# Side-chain swaps in a minibinder against a Francisella DUF933 protein

Our target is a DUF933 domain-containing protein from Francisella tularensis, and the sequence we use may be just one domain of it. The site spans strands, the loops around them and one face of a helix.

Here is the target: ALLNFHTYFTAGVKDVRAWTLPIGATAPQAAGVIHTDFDRGFIRAEVIAYDDYIKYNGEKCAKEAGKARLEGKEYIMKDGDVV

And here is our starting minibinder, 65 residues long: NFNITPDDKRDSVVVTGTVGKNRQILRMDKKTGELRQEQSPPGMSIAERIRMMRQLVDVAARAAQ

The two are predicted to dock like this:
Amino acid sequence: ALLNFHTYFTAGVKDVRAWTLPIGATAPQAAGVIHTDFDRGFIRAEVIAYDDYIKYNGEKCAKEAGKARLEGKEYIMKDGDVV
Amino acid sequence: NFNITPDDKRDSVVVTGTVGKNRQILRMDKKTGELRQEQSPPGMSIAERIRMMRQLVDVAARAAQ
Repeated sequence: ALLNFHTYFTAGVKDVRAWTLPIGATAPQAAGVIHTDFDRGFIRAEVIAYDDYIKYNGEKCAKEAGKARLEGKEYIMKDGDVV
Repeated sequence: NFNITPDDKRDSVVVTGTVGKNRQILRMDKKTGELRQEQSPPGMSIAERIRMMRQLVDVAARAAQ
């Protein structure tokens, strides 16, 4: 069972994917699920909380509302984060 | 409406359904945790796709219990 996992989303113009993470995973660990090389090369990620992404109907408006955050290597991913 | 099919032999869950007039096929790989959207309806916004995927992830997690 996967009851102790979070999910995060990566969203491009034409491609949306969801990725499962252990609870407590850092942002570099989230990148490493996509490809192991991304963990090593991680500097920062722009993160929008799920509720904000939905509330503002996407990245553009969420960013204009100040909801897109640059998070570093110490950031613990939240359930539903959009990167 | 989506139809949820666990595939324990392949450690995956397949979610199939129709949104508007387009079929959606998603596969969640339990081993890697990746959920791939193999088809998406034309004209669906990215936010709508994320909302749909959120719902499907919740259903897939219950099916994996």

At the outset, the binder's fourth strand lies along target residues R17, A18 and W19, while its helix covers a largely hydrophobic patch around the target's F9, V16, Y50, Y53 and V82. Every structure and effect we discuss is computed, and none has been confirmed by experiment.

Each variant makes one swap in the parent sequence, meaning the best design so far. Swaps always refer to binder residues.

## V57F

V57F is predicted to make the binder neither tighter nor looser than the parent sequence. This helix valine only grazes the target's T7, whereas phenylalanine rests against the target's T20. The larger side chain finds a different neighbour with no apparent benefit, so valine stays.

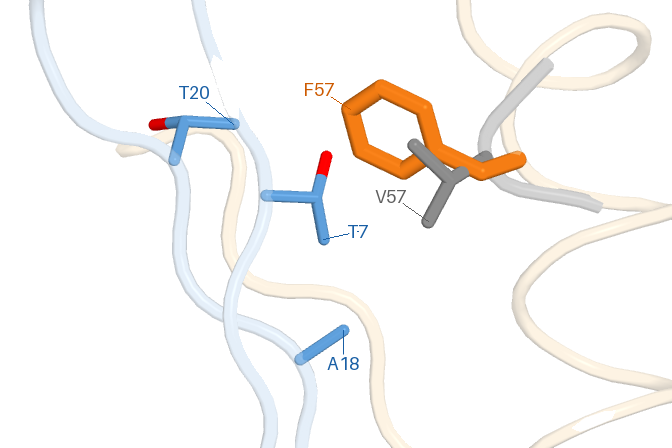
V57F, with the old side chain in gray, the new one in orange, and target residues T7, A18 and T20 in blue. Dashes in these pictures mark polar contacts in a single prediction; the discussion ignores those that don't recur across predictions.

## V19D

With V19D on the binder, predicted binding goes up. Neither residue at this loop position keeps any contact with the target, but things change elsewhere. Binder residues M28, L35 and Q37 gain packing against the target's F5, W19 and R17, respectively. Meanwhile, the binder's E34 loses its salt bridge to target R17 and its packing against W19, and the binder's L35 loses a backbone hydrogen bond to target A18.

The benefit may therefore be indirect, through how the binder's strands settle. V19D joins the parent sequence.

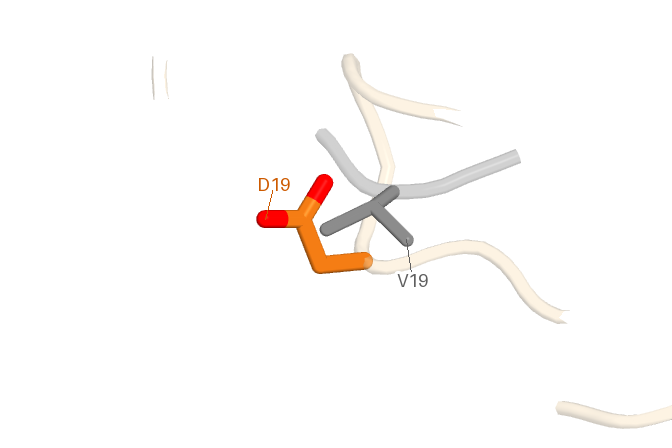
V19D, with no target residue near enough to draw.

## R36E

Once R36E is introduced, the binder is predicted to bind more tightly. On the fourth strand, neither the parent's arginine nor the new glutamate holds a lasting target contact. Recall that this strand runs beside the target's R17, though: in the starting design, the two arginines sit close together. Reversing the charge plausibly eases repulsion at a distance. We carry R36E forward alongside V19D.

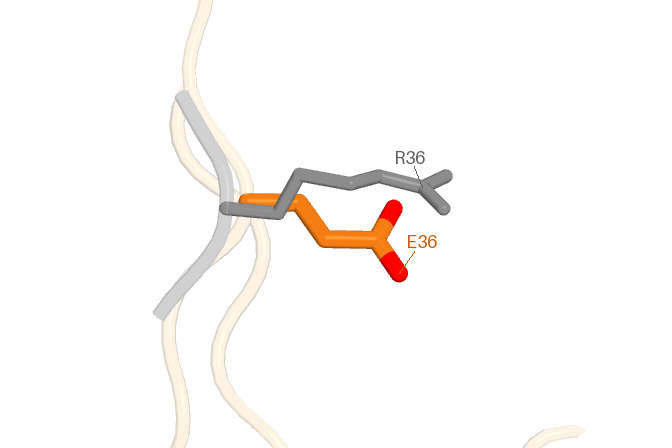
R36E, with the target too distant to appear.

## E34Y

E34Y is expected to make the binder looser than the parent sequence. Glutamate and tyrosine both just brush the target's T20 from the fourth strand, and the binder's L35 gains packing there too. Those contacts don't explain the decline, though removing a negative charge in the neighbourhood of target R17 might. We keep glutamate.

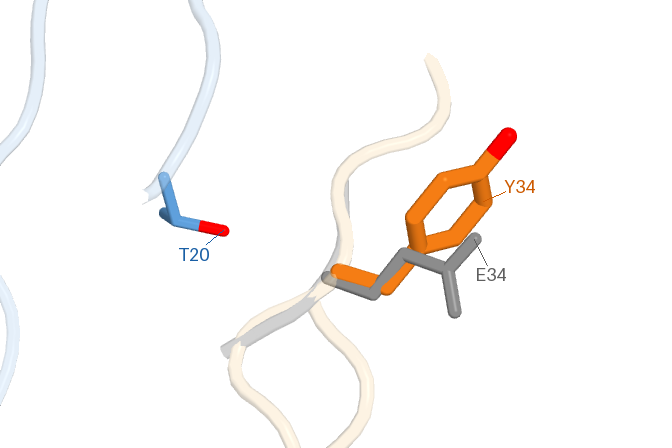
E34Y beside the target's T20.

## Q55R

With Q55R on the binder, computed binding is flat against the parent sequence. This helix position makes no persistent contact with the target as either glutamine or arginine, so the added charge seems to have little to act on. The swap is left behind.

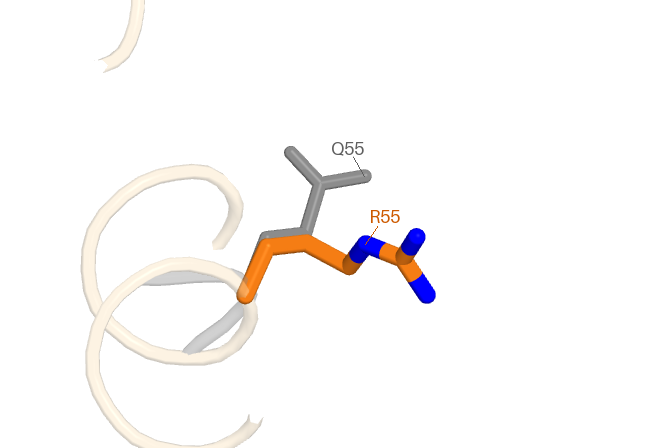
Q55R, with no target residue within drawing range.

## I50A

Once I50A is introduced, we have a weaker predicted binder. From the helix, isoleucine reaches the target's F9, V16, Y50, Y53 and V82; alanine reaches only V16 and Y53. Shortening the side chain probably leaves this hydrophobic patch underfilled. New contacts elsewhere, including a hydrogen bond from binder S40 to target D15, don't make up the difference, and isoleucine stays.

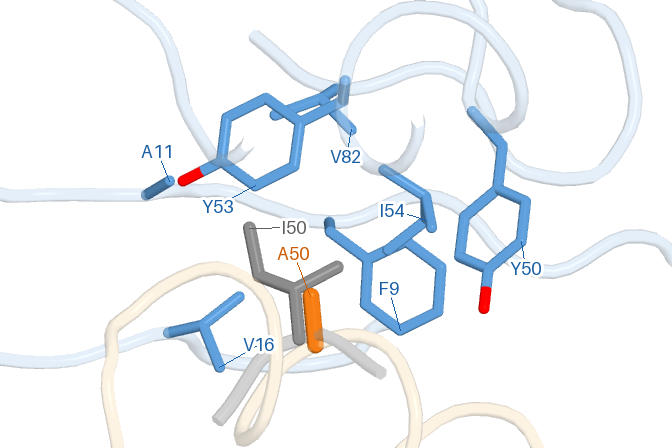
I50A among target residues including F9, V16, Y50, Y53 and V82.

## R54M

R54M makes for a looser modelled binder than the parent sequence. This helix arginine does two jobs: it lies against the target's F9 and Y50, and it forms a salt bridge with the target's D79. Methionine preserves that packing and also touches target D79 and G80, but it has no charge to offer the aspartate. The missing salt bridge is the likely cost, so we retain arginine.

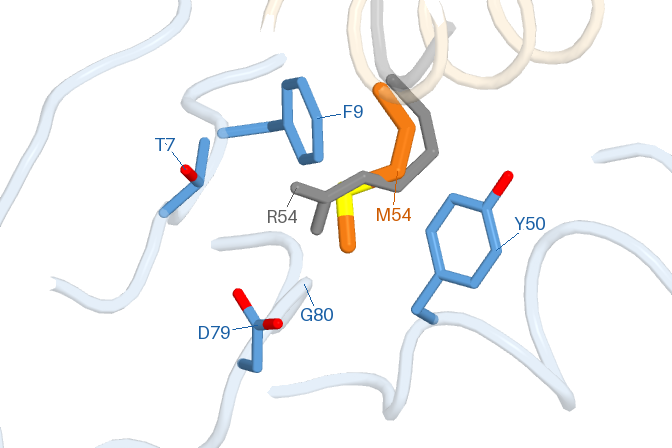
R54M with the target's T7, F9, Y50, D79 and G80.

## R54Q

With R54Q on the binder, predicted binding drops sharply. The variant can't be placed reliably on the target, so we have no new contacts to read. We can only infer that glutamine, lacking both arginine's charge and methionine's hydrophobic character, serves neither the target's D79 nor its aromatic rings well. The parent sequence stands.

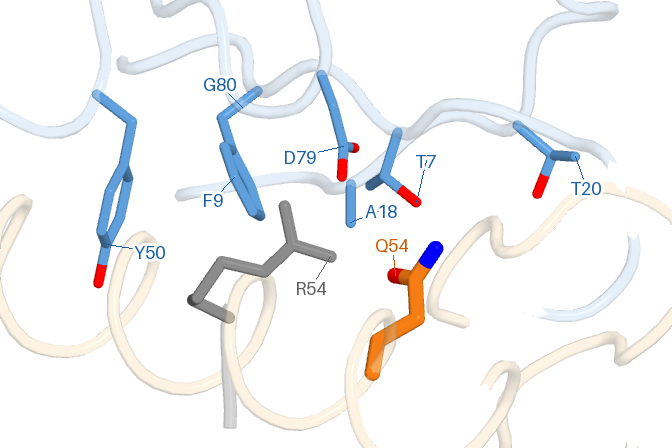
R54Q, laid onto the parent's pose, with target residues including F9, Y50 and D79.

## L35V

Once L35V is introduced, the binder is predicted to be neither tighter nor weaker. Both side chains sit against the target's A18 from the fourth strand. Valine is shorter, but it is hydrophobic and well suited to strands, which seems to be enough here. With nothing gained, we stay with leucine.

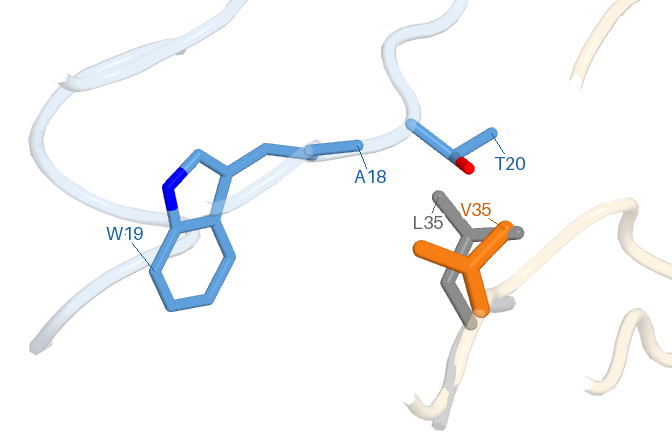
L35V next to the target's A18, W19 and T20.

## R49I

R49I is predicted to make the binder far looser than the parent sequence. Both side chains touch the target's V16 from the helix, but the binder as a whole shifts. Its G33 loses a backbone hydrogen bond to target T20, and its Q37 loses both packing against target R17 and a hydrogen bond to the backbone of A18.

The binder's I46 and M53 pick up some packing, apparently too little to compensate. Arginine may help set the binder's orientation, and it stays.

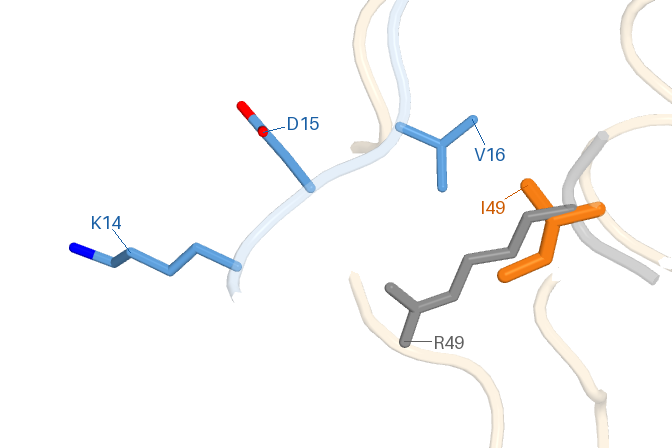
R49I near the target's K14, D15 and V16.

## Q39W

With Q39W on the binder, modelled binding goes down. The loop glutamine lightly touches the target's K14 and D15, while tryptophan finds no stable partner, although the binder's L35 and I46 gain packing elsewhere. A bulky ring may be a poor match for this charged target loop. We keep glutamine.

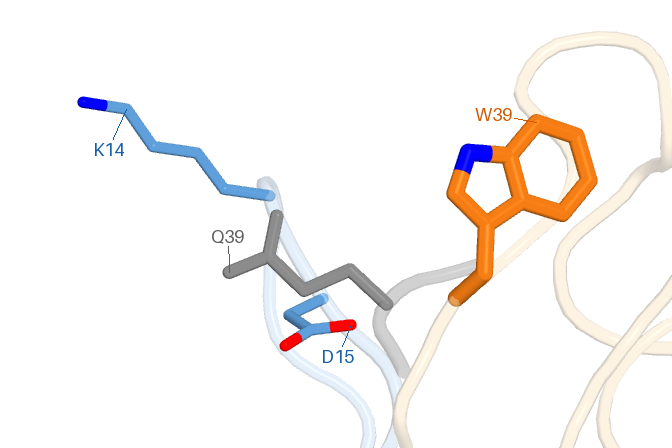
Q39W alongside the target's K14 and D15.

## M28S

Once M28S is introduced, the binder is expected to bind more weakly. Methionine extends from the third strand to the target's F5, and the short, polar serine loses that contact. A salt bridge appears between binder R49 and target D15, but it seems not to repay the lost hydrophobic packing. Methionine remains.

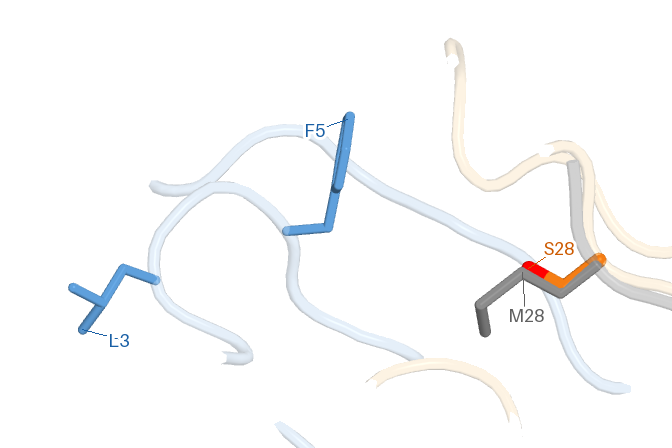
M28S with the target's L3 and F5.

## M28Q

M28Q is computed to make the binder looser than the parent sequence. Glutamine is about as long as methionine, yet it settles against the target's L2 instead of F5. Taken with serine, this suggests that length alone is insufficient and that the ring prefers a nonpolar partner. Again we keep methionine.

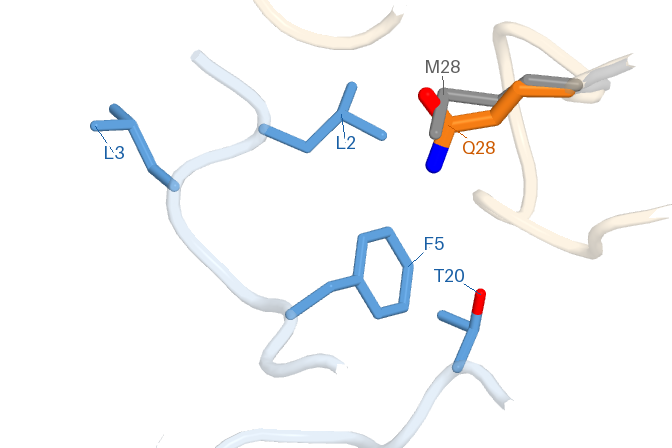
M28Q amid the target's L2, L3, F5 and T20.

## I50Y

With I50Y on the binder, predicted binding falls steeply. The new tyrosine keeps all of isoleucine's partners and adds the target's I54, so the contacts alone would mislead us. Perhaps the ring crowds the patch, or its hydroxyl is buried unfavorably. Since both a smaller and a larger residue do worse, fit appears to matter, and isoleucine holds its place.

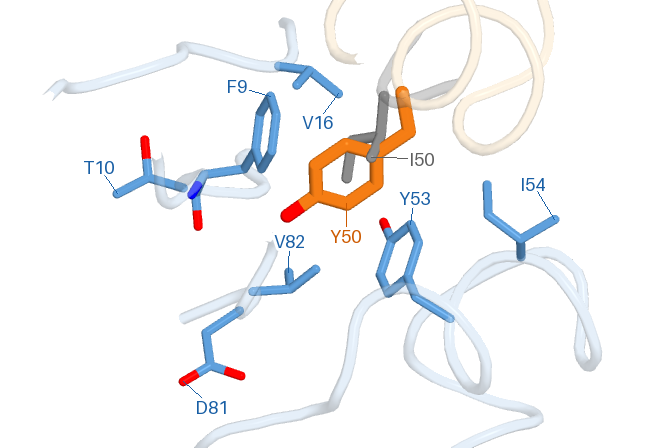
I50Y surrounded by target residues including F9, V16, Y53, I54 and V82.

## A64F

Once A64F is introduced, the modelled binder becomes weaker. Near the end of the helix, alanine tucks against the target's L3, while phenylalanine maintains no target contact. The ring may simply be too large to sit where the methyl group does. Alanine stays.

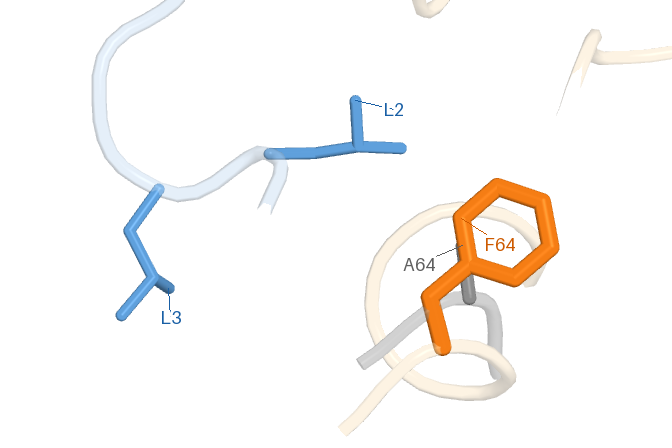
A64F by the target's L2 and L3.

## Q37V

Q37V is predicted to loosen binding relative to the parent sequence. From the fourth strand, glutamine lies along the target's R17 and hydrogen-bonds to the backbone of A18. Valine, shorter and without a polar side chain, merely skims target V16 and A18. Those losses probably outweigh the packing that binder M53 gains against target V16 and R17, and we retain glutamine.

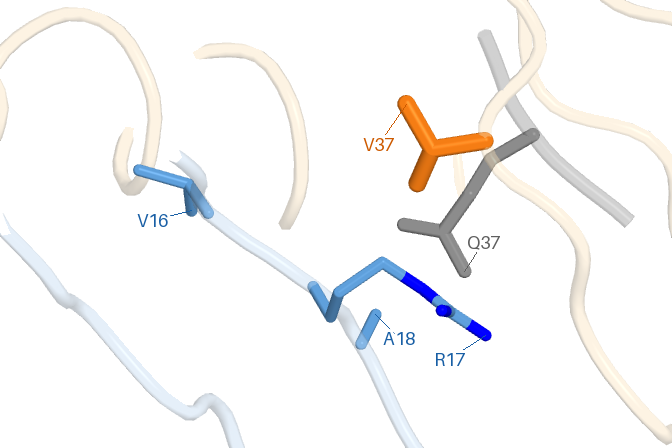
Q37V opposite the target's V16, R17 and A18.

## D7E

With D7E on the binder, predicted binding rises far above that of the parent sequence. The swap keeps the charge and adds one methylene on the first strand, where neither residue steadily engages the target. The binder's L35 gains packing against target T20, but we see that same gain in several variants that fare worse. The contacts therefore leave this large effect unexplained. We carry D7E forward.

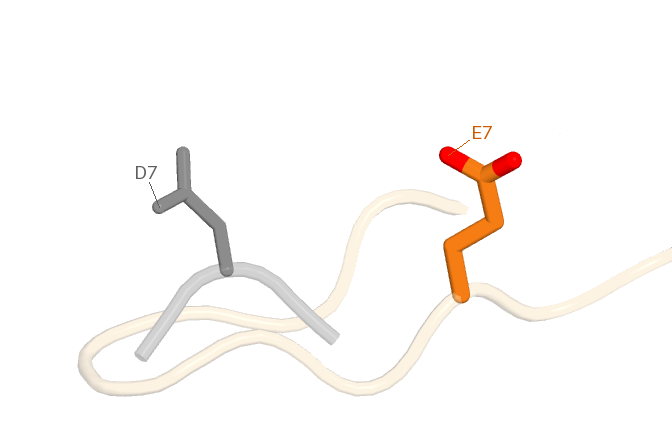
D7E, with the old binder laid onto the new pose and no target residue close enough to show.

## D7E+V19D+R36E

Our best design overall is D7E+V19D+R36E. It is predicted to bind far better than the starting design, with a confidently modelled interface.

Here is its sequence: NFNITPEDKRDSVVVTGTDGKNRQILRMDKKTGELEQEQSPPGMSIAERIRMMRQLVDVAARAAQ

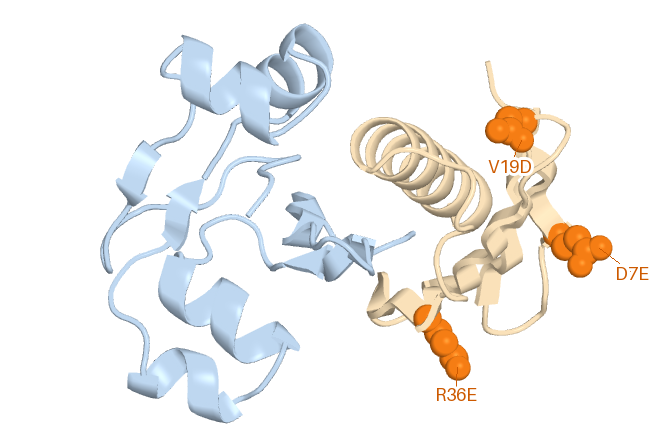
The whole final complex, with the target in pale blue, the binder in pale orange and the side chains of D7E+V19D+R36E as orange spheres.

So what does this target want? On the binder's helix, the predictions favor a medium-sized hydrophobic residue at position 50, with isoleucine fitting the target's F9, Y50, Y53 and V82. They favor arginine at binder position 54, which in the final complex lies against target F9 and Y50, pairs with D79 and hydrogen-bonds to T7. They also prefer arginine to isoleucine at binder position 49, beside target V16.

On the binder's strands, they favor a long nonpolar residue at 28 for target F5, and glutamine at 37 for hydrogen bonds to the target backbone at V16 and A18. Either leucine or valine serves at binder position 35.

The predictions discourage shrinking or enlarging the binder's I50, removing the charge of R54, making M28 polar, or placing large aromatics at 34, 39 and 64. And notice that every retained swap puts an acidic residue at a position without steady target contact, although charge alone cannot account for D7E. For this binder, the predictions favor preserving the side chains that carry the interface and exploring the positions outside it.